The target was a PEP-CTERM sorting domain-containing protein from an Omnitrophica bacterium.

Target sequence: MKKFGLFIMVLGCVFASKANATHILELPDSGSDSHRIELLSSNVFDGQFYVWTYKVTSGAGSSIHALSHWVIGICDEYFDHAIDPGGTTISLISPPDTDPNLGISGLKFDDGYNDDEMRTVTIYMTQSLEVTQVLVGIKSGGNEYFGYIDGPSCDPNQGHMPEPTTVALIGAGVAGLTARRKKLL

Starting minibinder: NEGLSPDERRRAELRQGRYERLLAYLEANRGELAKLDDAGVETFLKQRTPGFTKEQYQEVRRRLLAIRDAQ

Predicted structure:
């Protein structure tokens, strides 16, 4: 049927467009009056850990206070540690416990930002994990904002390992440069 | 372990694993860790010990300072 052929072609284009939509979270809205979190990389193997890298930027607009702390709902089962080069105190809040301000569980980055300040944070997991939508909370002034971003699930990547040599080589190269600087902090 | 809920026991076991891996990291990276200044030591502790018990935190701190001061 002619209509099915056209539908398939359009569907293919839609799938290609969706690949990038879930790795950026802006809260509460967008632009300078919002905080921004972007997933830069996932499951990069550094020789010991599978590393997740986020870029976090505090909003600087006149309608938003600077980011004061934030929580990402990662799985504590496979968490090892995290690095925030801004010197943030990092806490792990495991269910059923929750952050008193945001009311969610996860990894807490507990140090305020300056306006427009950007930090690249790294989270080290002990397993390669399926990507899922994880809950994020941001405290900013007296306000709490919530949304979902691509992040590590509680589900290890299942089945047969993909070509480990190729993945490990790429991951080891990137992780080697990052790990030498980040392991010291 | 007696008197802990299953969730408390699971969290304690996960925390112990992170603690042991961190101790192994300290030994494997003595040369680089010896270069940390006071601010670097405090940042390391604030970020690498999330959820540790007081005893685990103090032991990591003691070992890190011993590594730094031995240089």
């Amino acid at each position: 049927m002619k209509k099915f052929g056209l539908f398939i072609m359009v569907l293919g284009c839609v799938f290609a467009s969706k690949a990038n939509a879930t790795h950026i979270l802006e809260l509460p809205d967008s632009g300078s009056d919002s905080h921004r979190i972007e997933l830069l990389s996932s499951n990069v193997f550094d020789g010991q850990f599978y590393v997740w890298t986020y870029k976090v930027t505090s909003g600087a607009g006149s309608s938003i206070h600077a980011l004061s702390h934030w929580v990402i709902g990662i799985c504590d089962e496979y968490f090892d540690h995290a690095i925030d080069p801004g010197g943030t105190t990092i806490s792990l809040i495991s269910p059923p416990d929750t952050d008193p301000n945001l009311g969610i569980s996860g990894l807490k980055f507990d140090d305020g930002y300056n306006d427009d300040e950007m930090r690249t944070v790294t989270i080290y997991m002990t397993q390669s994990l399926e990507v899922t939508q994880v809950l994020v909370g941001i405290k900013s002034g007296g306000n709490e904002y919530f949304g979902y971003i691509d992040g590590p699930s509680c589900d290890p990547n299942q089945g047969h390992m993909p070509e480990p040599t190729t993945v490990a080589l790429i991951g080891a190269g990137v992780a080697g440069l990052t790990a030498r600087r980040k392991k010291l902090l | 372990n007696e008197g802990l809920s299953p969730d408390e026991r699971r969290r304690a076991e996960l925390r112990q694993g992170r603690y042991e891996r961190l101790l192994a990291y300290l030994e494997a990276n003595r040369g680089e860790l010896a270069k940390l200044d006071d601010a670097g030591v405090e940042t390391f502790l604030k970020q690498r010990t999330p959820g540790f018990t007081k005893e685990q935190y103090q032991e990591v701190r003691r070992r890190l300072l011993a590594i730094r001061d031995a240089q």

Nothing was tested at the bench: every structure and every effect on binding described here was computed.

The first trial, R10K+L36V+T43S, was favored by the calculation. On the binder's first helix, Arg10 had formed salt bridges with the target's Asp76 and Glu77; Lys10 paired with Glu77 alone. Loop position 36 made no lasting contact as leucine or valine, and position 43, on the second helix, only grazed the target. The binder shifted, and its Arg11 stopped resting against target Ser94. These contacts did not explain the gain, but all three replacements entered the working design.

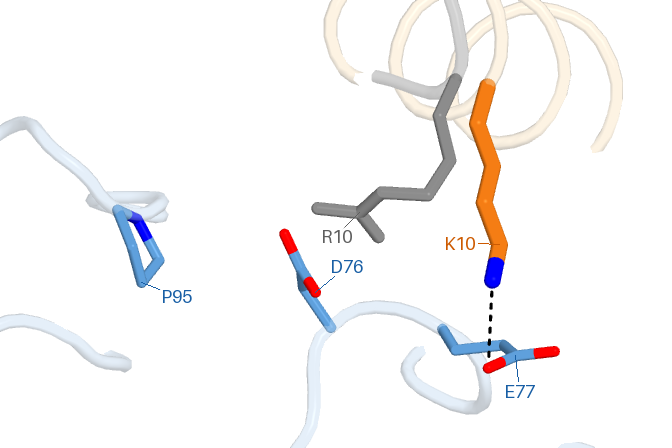
R10K beside target Asp76, Glu77 and Pro95, with the old side chain gray, the new one orange and target residues blue. In every panel, a dashed line is a polar contact in that particular model; the text counts only contacts that most of the models share.

With G51D, predicted affinity rose sharply. In the binder's loop after the second helix, Gly51 had hardly reached target Leu92. Asp51 packed against it, and as the binder repositioned, neighboring Pro50 did too. The benefit may have come from fuller coverage of that leucine or from a less flexible loop. Asp51 was kept.

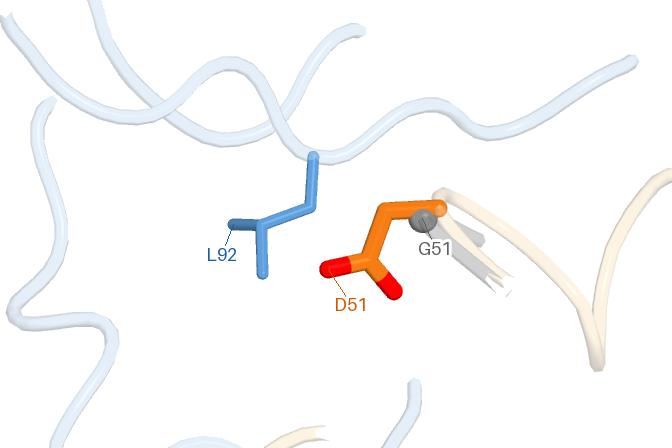
G51D next to target Leu92.

K10D+S43K+D51N was strongly disfavored by the calculation, which could no longer place the binder reliably. Asp10 put a negative charge where lysine had paired with target Glu77, so repulsion was a plausible cause. However, the binder also gained a long, charged side chain near target Gly87 and lost the charge beside Leu92, and the effects could not be separated.

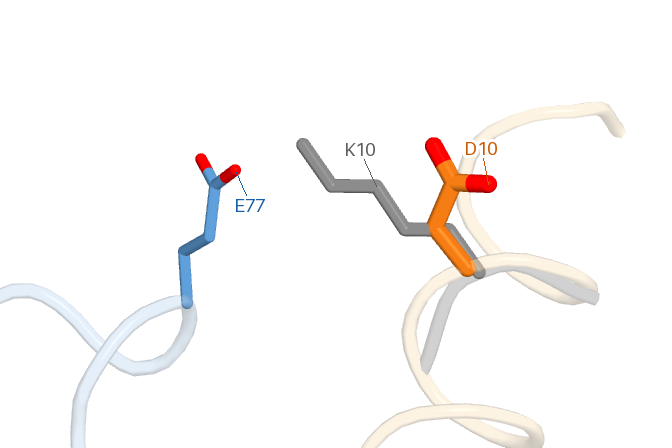
K10D near target Glu77, with the variant laid onto the earlier pose.

Predicted affinity also fell steeply for R18Q+R21M+P50Q, and no dependable binding arrangement emerged. On the first helix, Arg18 had lain against target Phe79 and Asp80, while Arg21 had packed on Phe49 and formed a salt bridge with Asp80. Binder Pro50 had rested on target Ser91 and Leu92. Losing the positive charges near Asp80 or the rigid proline ring could each have been costly.

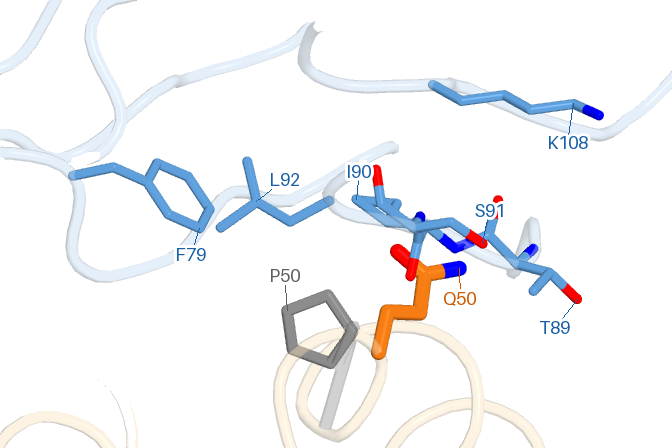
P50Q overlaid on the earlier pose, near target Phe79, Ile90, Ser91 and Leu92.

The next trial, R21T+K46Q, brought a large fall in predicted affinity and left the binder's position uncertain. Threonine was short and neutral, a poor substitute for an arginine bridging to target Asp80. On the second helix, Lys46 had packed against target Thr89 and made a backbone-to-backbone hydrogen bond with Ile90. Glutamine could in principle keep that bond, which cast some suspicion on position 21 without settling the matter.

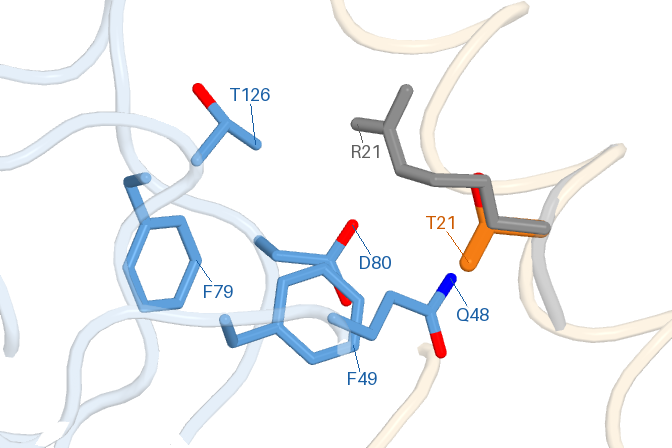
R21T superimposed on the earlier pose, with target Phe49, Phe79 and Asp80.

The calculation favored K10R+S43T, which restored two starting residues. Binder Arg10 paired with target Asp76 instead of Glu77, and Thr43 still only brushed Gly87. The binder settled differently, gaining hydrogen bonds from Lys46 to the backbone of target Gly87 and between the backbones of Pro50 and target Leu92. Those bonds may have accounted for the gain, though neither replacement could be credited individually. Both were carried forward, so the working design now held Val36 and Asp51 on the starting sequence.

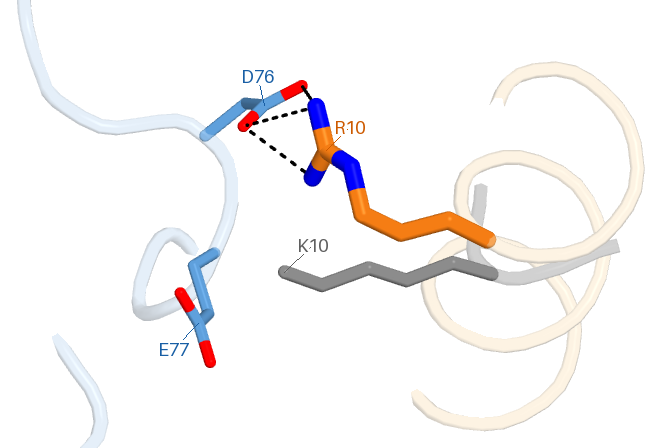
K10R facing target Asp76 and Glu77.

For K46R+Q47M, predicted affinity dropped a long way, and the model found no trustworthy placement. In the working design, Lys46 had contacted target Gly87, Thr89 and Ile90 and formed a salt bridge with Asp111. Its neighbor Gln47 had hydrogen-bonded to the backbone of target Asp84 and Thr88 while packing against Asp84 and Ile90. Arginine preserved the charge at 46, but methionine had no amide to make glutamine's hydrogen bonds, making it the likelier cause.

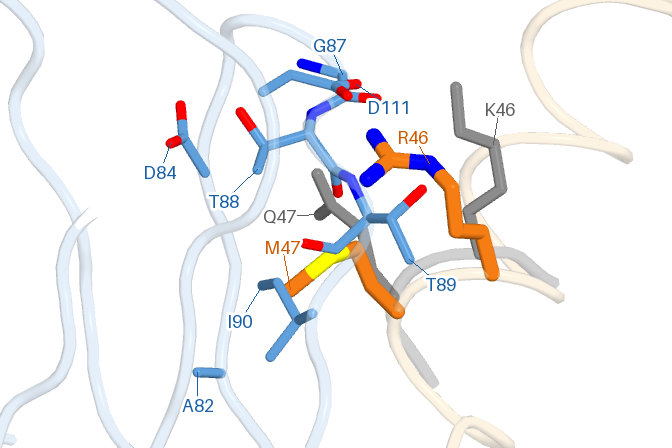
K46R+Q47M laid onto the earlier pose, among target Asp84, Gly87, Thr88, Thr89, Ile90 and Asp111.

R18F on its own was heavily disfavored by the calculation, with no convincing complex to inspect. An aromatic ring might have seemed a good partner for target Phe79, but binder Arg18 had also lain against Asp80. That mixed surface probably suited a flexible chain with a positive tip better than a rigid, nonpolar ring.

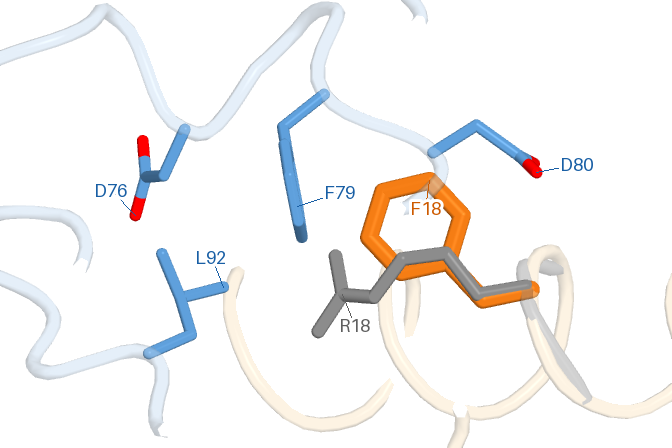
R18F placed on the earlier pose, beside target Asp76, Phe79, Asp80 and Leu92.

The single replacement R48Y likewise produced a steep fall in predicted affinity and no well-defined binding position. Arg48, on the binder's second helix, had packed against target His81. That modest contact did not explain so large a loss, although the positive charge may have complemented the acidic surface nearby.

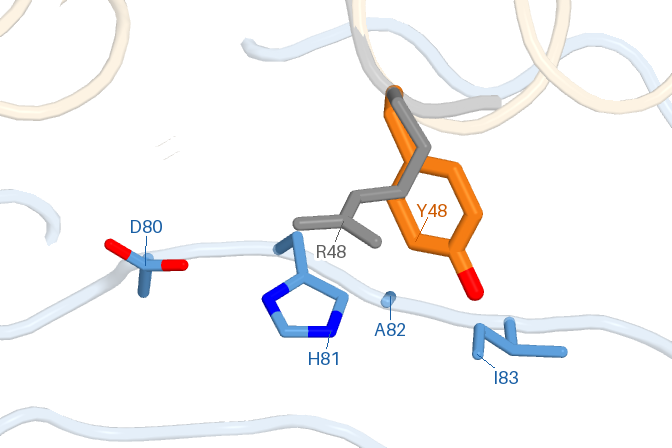
R48Y overlaid on the earlier pose, near target Asp80, His81, Ala82 and Ile83.

R21H+K46M+Q47E was strongly disfavored too, and the modelled placement was unreliable. Histidine, shorter and mostly neutral, was ill suited to replace Arg21's salt bridge with target Asp80, and methionine could not pair with Asp111. Glu47 kept glutamine's shape but exchanged a hydrogen-bond donor for a negative charge near target Asp84. Any of these could have contributed.

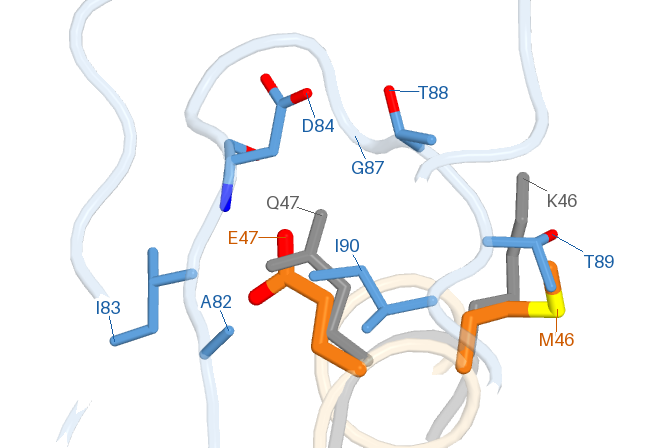
K46M+Q47E superimposed on the earlier pose, with target Asp84, Gly87, Thr88, Thr89 and Ile90.

Tried alone, K46R left predicted affinity essentially unchanged. Arginine kept the hydrogen bonds to the backbone of target Gly87 and Ile90 and the packing on Thr89, but lost the salt bridge with Asp111. Elsewhere, binder Arg10 gained a salt bridge with target Glu77, and Gln47 packed against Gly87. This tolerance pointed to Q47M as the main problem in the earlier pair. The working design retained Lys46.

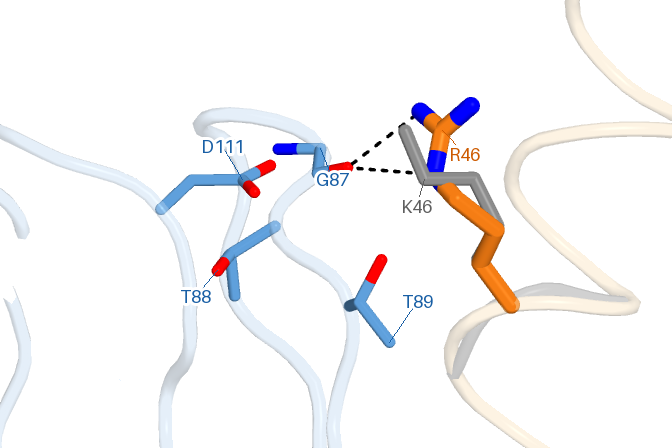
K46R beside target Gly87, Thr88, Thr89 and Asp111.

With R48Y+D51N, predicted affinity fell far below that of the working design. This time the model did place the binder, in a shifted position. Tyr48 still packed on target His81, and Asn51 added a backbone hydrogen bond to its packing on Leu92. Binder Gln47 and Pro50 picked up target Ile83 and Phe79, respectively. However, Pro50 lost both its packing and its hydrogen bond with Leu92, and Lys46 lost its bond to Gly87. The new contacts apparently did not compensate, and since R48Y had already been costly alone, Asn51's own effect remained unclear.

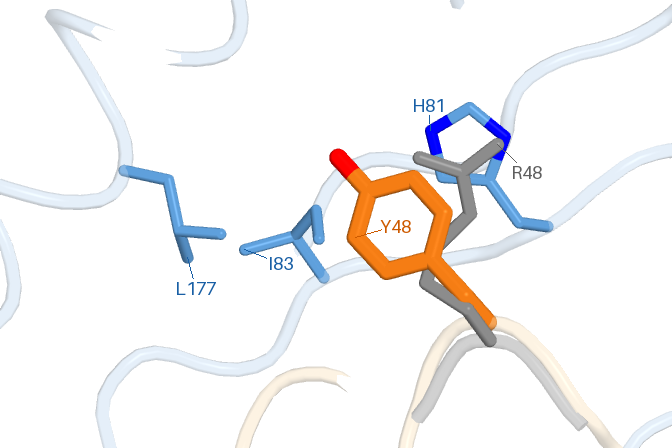
R48Y near target His81 and Ile83, with the old binder laid onto the new pose.

T43V was neither favored nor disfavored to any clear degree by the calculation. Valine, similar in shape to threonine but nonpolar, turned a glancing touch on target Gly87 into packing. A glycine at the rim of the interface probably offered too little surface to matter, and Thr43 stayed.

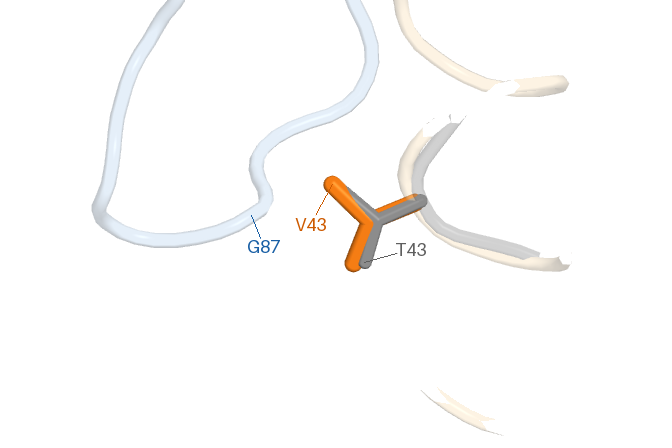
T43V next to target Gly87.

Predicted affinity plunged with R21N, and the binder again had no credible placement. Asparagine lacked the length and charge that had let Arg21 lie against target Phe49 and pair with Asp80. Changing this position alone was enough, which suggested that losing Arg21 had also hurt the variants carrying methionine, threonine or histidine there.

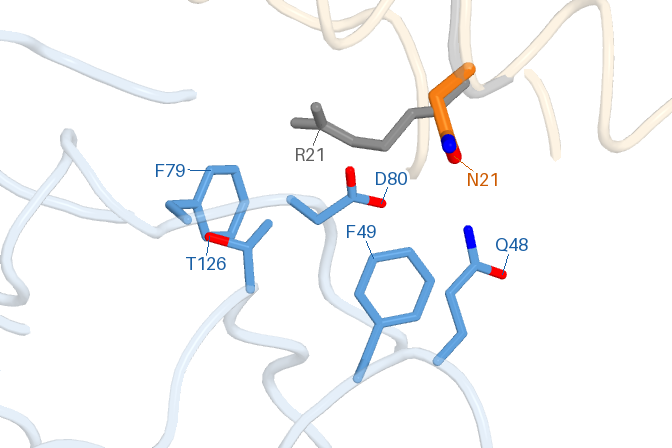
R21N laid onto the earlier pose, with target Phe49, Phe79 and Asp80.

The calculation strongly disfavored R11K+R48T. On the first helix, Lys11 preserved Arg11's packing on target Ser94 and its salt bridge with Asp97. The short Thr48, in contrast, lost His81 and found no other steady partner, and the binder shifted. Position 48 was therefore the more likely source of the loss, though the two replacements were not tried separately.

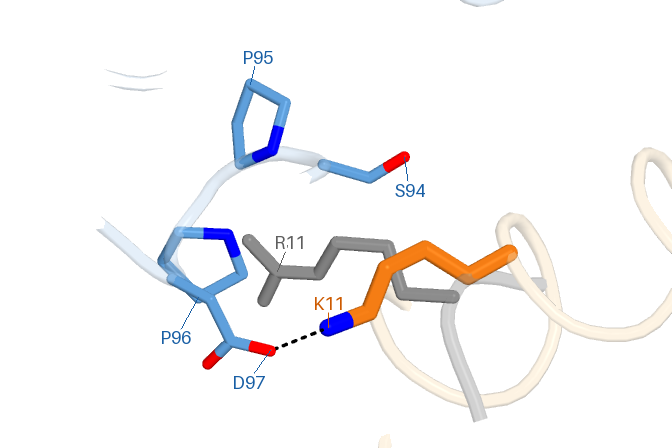
R11K beside target Ser94, Pro95, Pro96 and Asp97.

The best design overall was the one reached with K10R+S43T, which differed from the start only by L36V+G51D. Its interface was modelled with confidence, and its predicted affinity was far above that of the starting binder.

Final sequence: NEGLSPDERRRAELRQGRYERLLAYLEANRGELAKVDDAGVETFLKQRTPDFTKEQYQEVRRRLLAIRDAQ

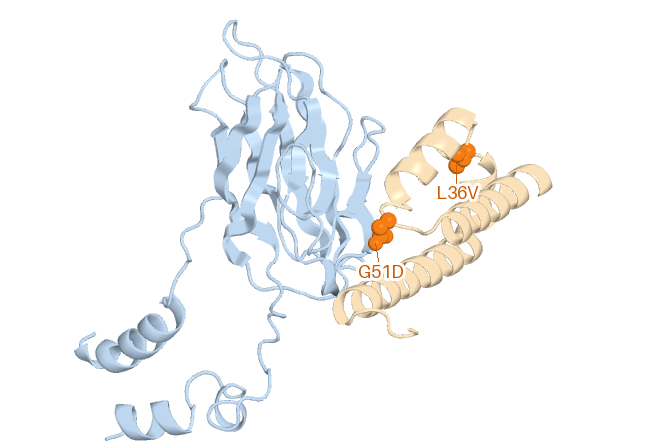
The whole final complex, with the target pale blue, the binder pale orange and the side chains that differ from the start as orange spheres.

Against this target, the predictions favored long, positively charged side chains along the binder's first helix. Arg18 and Arg21 met the aromatic and acidic patch of target Phe49, Phe79 and Asp80, and neither tolerated the replacement tried on it alone. Arg10 and Arg11 paired with target Asp76 and Asp97, while Leu14, never varied, packed against Asp76 and Glu77.

On the second helix and the following loop, the predictions favored lysine or arginine at 46, a glutamine at 47 to hydrogen-bond with the target's backbone, and arginine at 48 against target His81. They also favored covering target Leu92 with Pro50 and Asp51, the aspartate giving the clearest gain from a single replacement. Position 43 accepted threonine or valine, and Val36 had no demonstrated role. The choices to avoid were an aromatic ring at 18 or 48, a short or neutral side chain at 21 and, on evidence from combined replacements only, an acid at 10 or the loss of the amide at 47.